Designing a nanobody against a GYD domain-containing protein

The target is a GYD domain-containing protein from an Armatimonadota bacterium, and its sequence here may cover just one domain. The site is a helix and the neighbouring strands, where charged and polar side chains surround a hydrophobic patch. All structures are computed, and every change in binding is a prediction rather than a measurement.

Target sequence: MPAFVLFTRLPAEAVSDPRGFRATAQRVSAALRQIPGVRWISSYAVLGPHDVVDVFEAPDSETATRVALTLRRLAGVSTETYPAVPWDDFLNLLDQVSEGS

Starting nanobody: QVQLVESGGGLVQAGGSLRLSCAVSGRTVSDLAMGWFRQAPGKEREFVAGIRARGGSTYVADSAKGRFTISRDNAKNSVYLQMDSLKPEDTALYYCAADDFDSFVVPTDPDDYDYWGQGTQVTVSS

Backbone model:
Amino acid sequence: MPAFVLFTRLPAEAVSDPRGFRATAQRVSAALRQIPGVRWISSYAVLGPHDVVDVFEAPDSETATRVALTLRRLAGVSTETYPAVPWDDFLNLLDQVSEGS
Amino acid sequence: QVQLVESGGGLVQAGGSLRLSCAVSGRTVSDLAMGWFRQAPGKEREFVAGIRARGGSTYVADSAKGRFTISRDNAKNSVYLQMDSLKPEDTALYYCAADDFDSFVVPTDPDDYDYWGQGTQVTVSS
């Protein structure tokens, strides 16, 4: 199943209302479980221009778009979503390209 | 096929301690978010404590914070609720629940949990 990496930037208000933020995270999680075919893999708070990195699986780009729109609608965040290939699959793909040339 | 079986309930005096166990079969416990809920007579089921899959981040309801601890034992495929400093208000039927989705928070809504045990009674006398 295709993997996606989702980068999120939180609104400034997120850090000023931790209980409100947790409640929002609960609503987002509940809404994501209603999207068929989504499997959540990992989430990290990160240091850098984004605040959160999520990895999830979804069957296609339409489903990945539904995930991103759910976050934007319910949490008021900005998002960037990238299709991704697991590192070991990338290495195997390199081997296949070398064999074909 | 996921089955949850609670044990360890009973009668205990106020100020005492009790440890609830939830044996999981049909799935590896570390692949599930697990939660404990309780229901007193005439009340709705309320979240007590939960633990995320894998890395095991935990979250405890305000009413139990500092008194209750949730933990997981992967070798026994089980989840535990250690209850200390028990109060008569803790008297309830305690349920173990499992969530197969396991996103980025410990779910606190019972509707987010896919599998439920039959419950174990905890009674705290004054």

Residues are numbered sequentially along each chain, without an antibody numbering scheme. The nanobody binds mainly through its third binding loop, CDR3, which lies along the target's helix from Ala25 to Arg33 and reaches its Trp40. Every mutation below is in the nanobody, and in CDR3 unless stated otherwise.

1. What happens with leucine in place of both Tyr59, in CDR2, and Phe101? Predicted binding is much weaker. Tyr59 originally rests against the target's Arg22, and Phe101 against its Leu32, Arg33 and Val38. Leucine is hydrophobic but lacks a flat ring to lay against arginine. The mutant cannot be placed reliably on the target, so its new contacts are unknown.

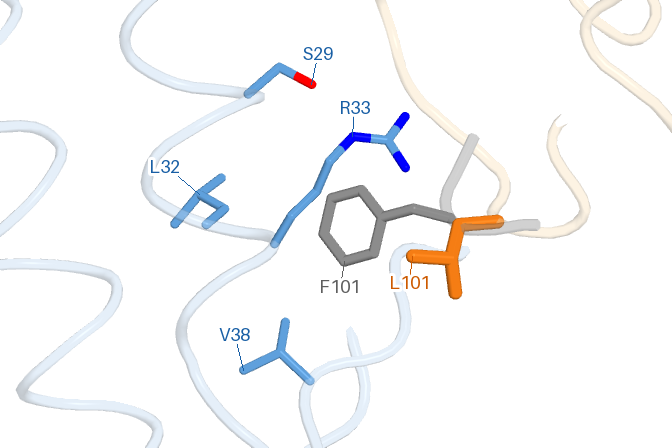
Leucine in place of Phe101 near Ser29, Leu32, Arg33 and Val38, with the old side chain gray, the new one orange and target residues blue. Dashes in these pictures mark polar contacts in a single prediction; the description keeps to bonds found in a majority of the models.

2. How does the nanobody fare with aspartate in place of Phe101 and phenylalanine in place of Val105? It is predicted to bind far more weakly, and its position is uncertain. Aspartate might pair with the target's Arg33, but would bring a charge to the hydrophobic Leu32 and Val38. A ring may also crowd the spot where Val105 meets the target's Ala25 and Gln26.

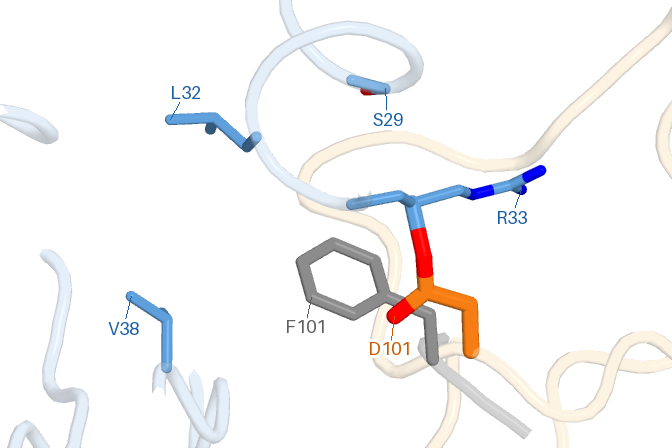
Aspartate in place of Phe101, beside the target's Ser29, Leu32, Arg33 and Val38.

3. What about glycine in place of Asp102 and leucine in place of Phe104? The pair is predicted to weaken binding. Position 102 only grazes the target's Trp40 either way. Phe104 touches the target's Ala25, Val28, Ser29, Leu32 and Trp40, whereas leucine keeps only Ser29 and Trp40. The nanobody's Ser103 also loses its hydrogen bond to Ser29. New hydrogen bonds to the backbone of Trp40 apparently do not compensate.

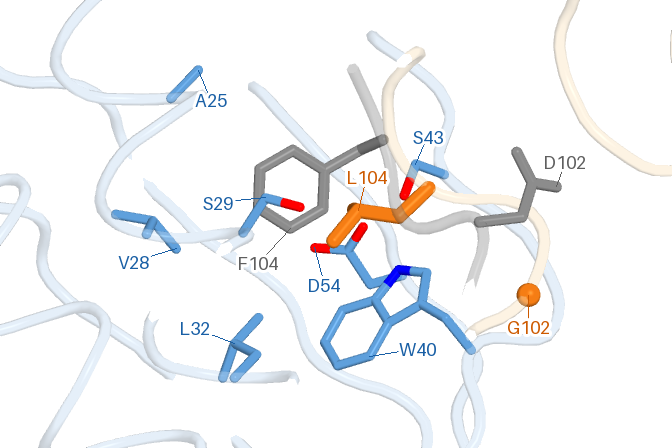
Leucine in place of Phe104 and glycine in place of Asp102, with the target's Ala25, Val28, Ser29, Leu32 and Trp40.

4. Does asparagine in place of Tyr59, with threonine in place of Ser103, change anything? Predicted binding is weaker. Asparagine gives up the contact with the target's Arg22 and merely brushes Gln26. Threonine keeps serine's hydrogen bond to the target's Ser29 but loses Trp40. Elsewhere, the nanobody's Phe101 leaves Val38 and its Thr108 loses a backbone hydrogen bond to Gln26, suggesting a shifted loop.

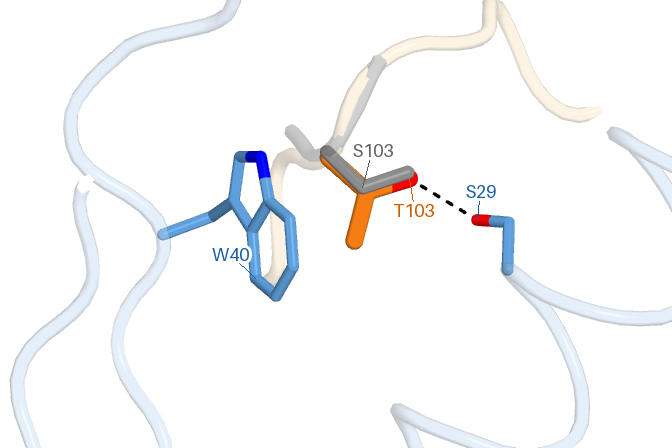
Threonine in place of Ser103, next to the target's Ser29 and Trp40.

5. What follows from threonine in place of both Phe104 and Pro107? This mutant is predicted to bind much more weakly, with no dependable model of the complex. Threonine is probably too small to cover the hydrophobic patch under Phe104. Pro107 hardly meets the target's Gln26 and Arg33, but its rigidity may help shape the loop.

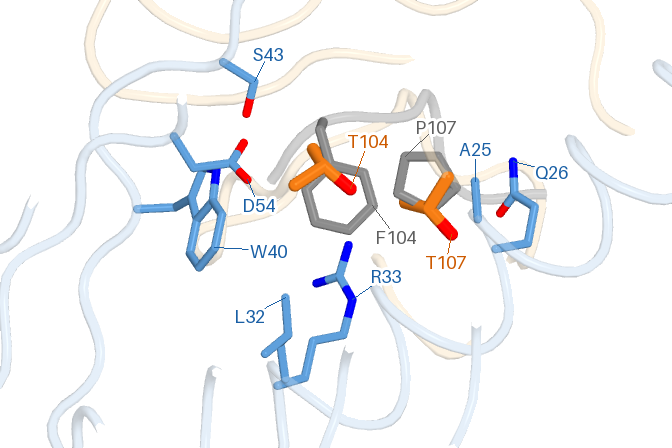
Threonine in place of Phe104 and Pro107, with the target's Ala25, Gln26, Leu32, Arg33 and Trp40.

6. What is the effect of glycine in place of Ser103 and glutamate in place of Asp112? Together they are predicted to weaken binding. Glutamate preserves aspartate's salt bridge and backbone hydrogen bond to the target's Arg33, and also reaches Ala30. Glycine loses the hydrogen bond to Ser29 and only skims Trp40, making it the likelier cause.

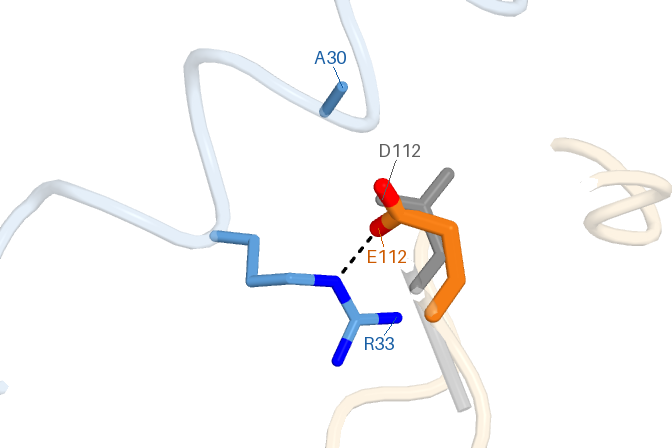
Glutamate in place of Asp112, beside the target's Ala30 and Arg33.

7. And with leucine in place of Phe101 and asparagine in place of Asp102? Predicted binding is far weaker. Leucine still touches the target's Arg33 but no longer Leu32 or Val38, and the nanobody's Ser103 slips off Trp40. Asparagine gains a hydrogen bond to the backbone of Trp40, which seems a poor exchange for the lost hydrophobic contacts.

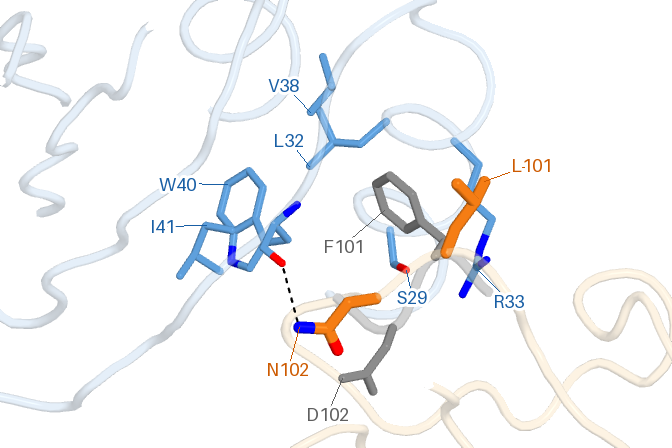
Leucine in place of Phe101 and asparagine in place of Asp102, near the target's Leu32, Arg33, Val38 and Trp40.

8. Where do phenylalanine in place of Tyr59 and lysine in place of Ser103 lead? The mutant is predicted to bind far more weakly, and how it would sit is unclear. Position 59 keeps its ring and loses only a hydroxyl. Lysine is the more drastic change, putting a long, positive side chain where serine meets the target's Ser29 and Trp40, near the likewise positive Arg33.

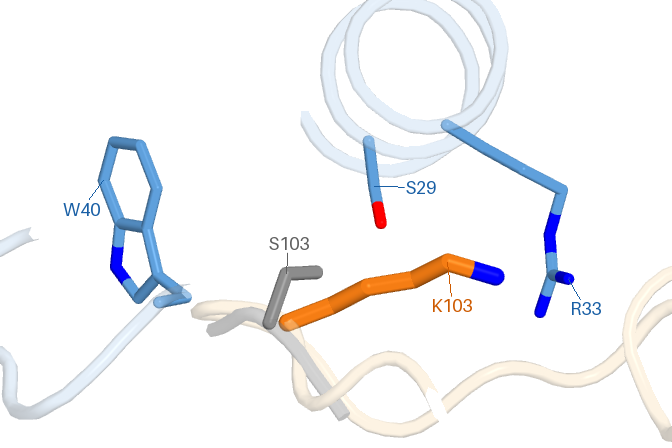
Lysine in place of Ser103, with the target's Ser29, Arg33 and Trp40.

9. What comes of glutamate in place of Arg54, in CDR2, and serine in place of Phe101? They are predicted to weaken binding greatly, leaving no trustworthy placement. Arg54 lies near the target's Arg39, so reversing its charge could relieve repulsion. Any such benefit may be swamped by losing the ring that covers the target's Leu32 and Val38.

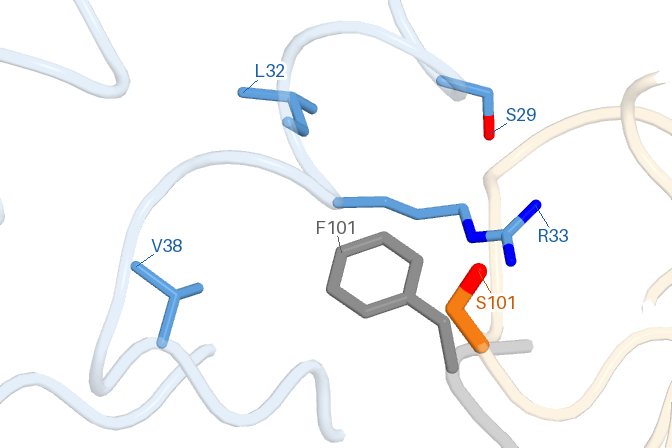
Serine in place of Phe101, near the target's Ser29, Leu32, Arg33 and Val38.

10. How about methionine in place of Phe101 and threonine in place of Asp114? Predicted binding is much weaker, and the arrangement of the complex is unresolved. Asp114 has no lasting contact with the target, so suspicion falls on position 101, where flexible methionine may not reproduce a rigid ring's fit.

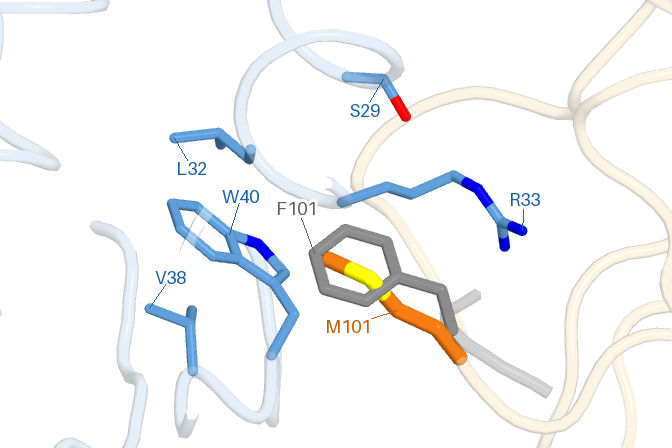
Methionine in place of Phe101, with the target's Leu32, Arg33, Val38 and Trp40.

11. What happens with tyrosine in place of Phe104 and leucine in place of Thr108? The pair is predicted to strengthen binding. Tyrosine keeps a ring against the target's Val28, Leu32 and Trp40, trades Ala25 and Ser29 for Ser43, Asp54 and Leu71, and hydrogen bonds to Asp54. Its hydroxyl appears to suit a hydrophobic patch with an acidic edge. Leucine retains the backbone hydrogen bond to the target's Gln26 and also lies against that residue, while the nanobody's Ser103 gains a backbone hydrogen bond to Ser29. Either mutation may contribute, and both carry forward in the best design so far.

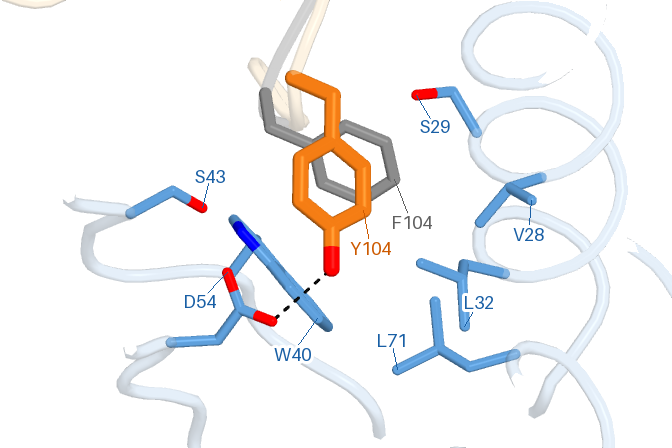
Tyrosine in place of Phe104, among the target's Val28, Leu32, Trp40, Ser43, Asp54 and Leu71.

12. On this new background, what do threonine in place of Val106 and tyrosine in place of Asp112 do? Predicted binding is far weaker than for the best design so far. Threonine keeps the backbone hydrogen bond to the target's Gln26. Tyrosine leans on Ala30 and Arg33 but forfeits both the salt bridge and the backbone hydrogen bond to Arg33, which probably explains the drop.

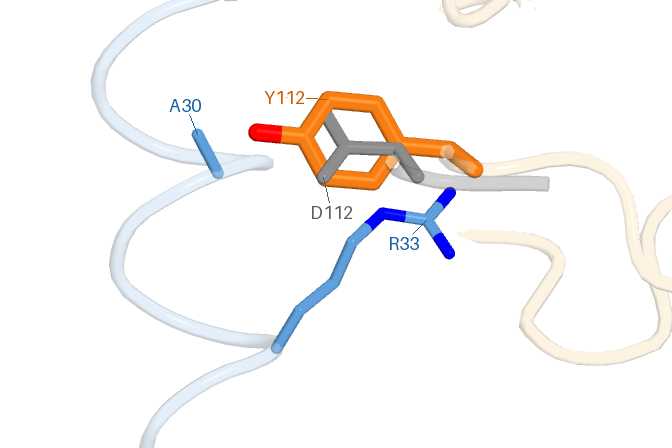
Tyrosine in place of Asp112, beside the target's Ala30 and Arg33.

13. What results from histidine in place of Tyr59 and serine in place of Tyr104? This mutant is predicted to bind much more weakly and cannot be positioned with confidence. Serine has a hydroxyl, but is likely too short to cover the hydrophobic patch or reach the target's Asp54. Histidine also offers a smaller ring to the target's Arg22.

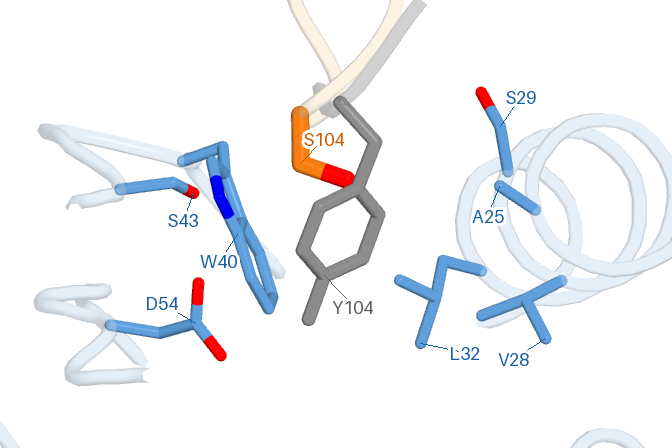
Serine in place of Tyr104, with the target's Val28, Leu32, Trp40, Ser43 and Asp54.

14. What if there is isoleucine in place of Ser103 and phenylalanine in place of Tyr104? These are predicted to weaken binding sharply. Isoleucine adds contact with the target's Leu32 but loses serine's side-chain hydrogen bond to Ser29. Phenylalanine stays on the hydrophobic patch but loses Ser43 and the hydrogen bond to Asp54. The extra hydrophobic contact apparently cannot offset the missing hydroxyls.

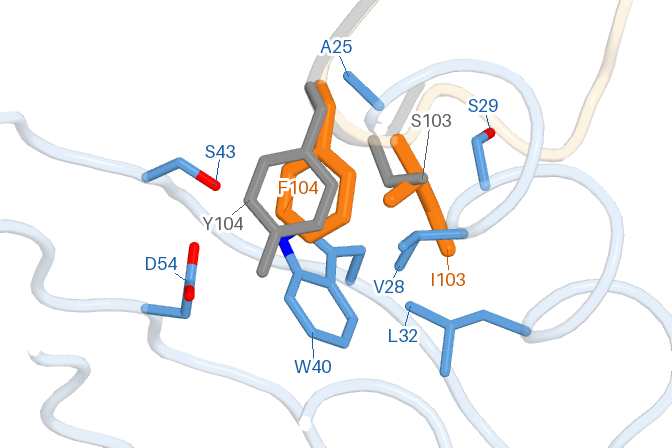
Phenylalanine in place of Tyr104 and isoleucine in place of Ser103, near the target's Val28, Ser29, Leu32, Trp40 and Asp54.

15. How do methionine in place of Phe101 and arginine in place of Pro107 fare? Predicted binding is much weaker. Methionine keeps the target's Leu32, Arg33 and Val38 but loses Trp40, which Phe101 reaches in the best design so far. Arginine touches Ser29 but brings positive charge close to Arg33. The nanobody's Asp114 gains a salt bridge to Arg33, yet its Ser103 and Tyr104 lose contacts, so repulsion and loop distortion may both play a part.

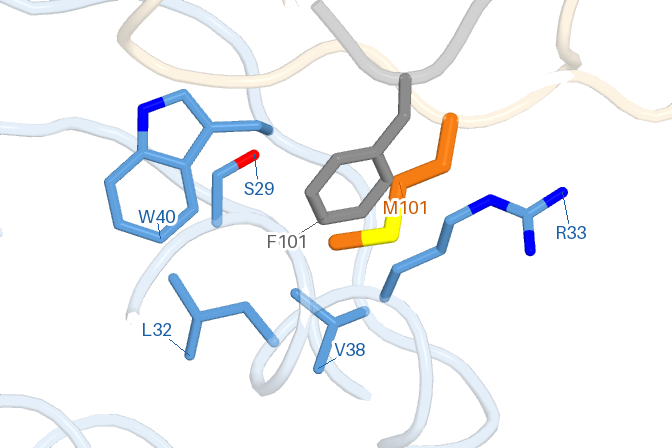
Methionine in place of Phe101, beside the target's Ser29, Leu32, Arg33, Val38 and Trp40.

16. What about tryptophan in place of Asp99 and tyrosine in place of Leu108? The mutant is predicted to bind far more weakly. Tryptophan rests on the target's Ser29 and Arg33 but gives up aspartate's salt bridge to Arg33, although the nanobody's Asp114 forms one instead. Tyrosine still touches the target's Gln26 but loses the backbone hydrogen bond. Bulk seems a poor substitute for these polar links.

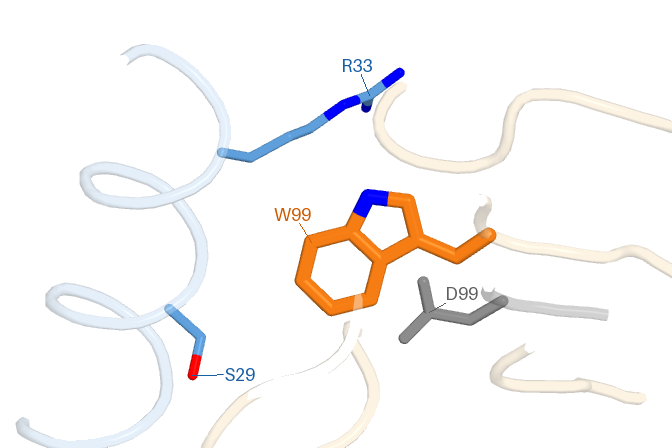
Tryptophan in place of Asp99, next to the target's Ser29 and Arg33.

17. What is the effect of asparagine in place of Asp102 and phenylalanine in place of Ser103? Predicted binding is stronger. Asparagine only brushes the target's Arg33 and Trp40. Phenylalanine gives up serine's hydrogen bonds to Ser29 but spreads across Val28, Ser29, Leu32 and Trp40. The nanobody's Tyr104 leaves Val28, Leu32 and Trp40, gains Ala25 and keeps its bond to Asp54. The two rings seem to divide the site between them, though asparagine's share of the gain is unknown. Both mutations are kept.

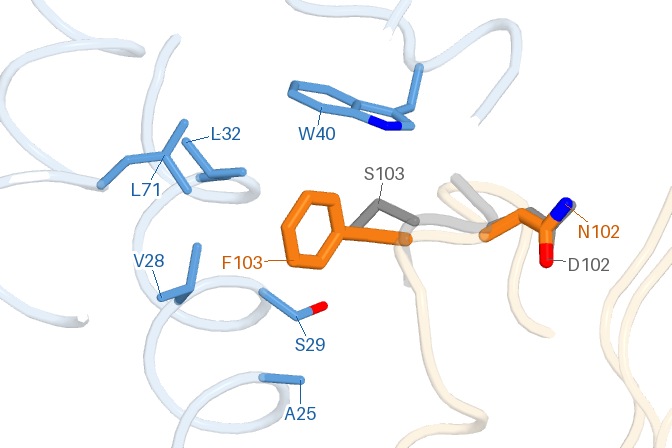
Phenylalanine in place of Ser103 and asparagine in place of Asp102, with the target's Ala25, Val28, Ser29, Leu32, Trp40 and Leu71.

This last mutant is the best overall, carrying Asn102, Phe103, Tyr104 and Leu108. It is predicted to bind far more tightly than the starting nanobody, with a confidently modelled interface.

Final nanobody: QVQLVESGGGLVQAGGSLRLSCAVSGRTVSDLAMGWFRQAPGKEREFVAGIRARGGSTYVADSAKGRFTISRDNAKNSVYLQMDSLKPEDTALYYCAADDFNFYVVPLDPDDYDYWGQGTQVTVSS

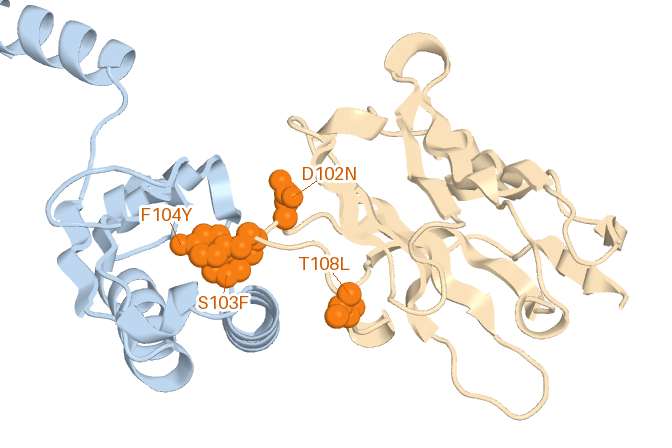
The whole final complex, with the target pale blue, the nanobody pale orange and side chains that differ from the start as orange spheres.

What does this target want from a binder? Since mutations came in pairs, individual roles are inferred. The predictions favor three aromatic side chains in CDR3: Phe101 against the target's Leu32, Arg33 and Val38, Phe103 over its Val28, Leu32 and Trp40, and Tyr104 offering a hydroxyl to its Asp54. Around these, they favor acidic residues at nanobody positions 99 and 112 facing Arg33, backbone hydrogen bonds from 106 and 108 to Gln26, Val105 against the helix, and Tyr59 against Arg22. They argue against losing the ring at 101 or 104, replacing those acids with bulky aromatics, or adding positive charge near the target's Arg33.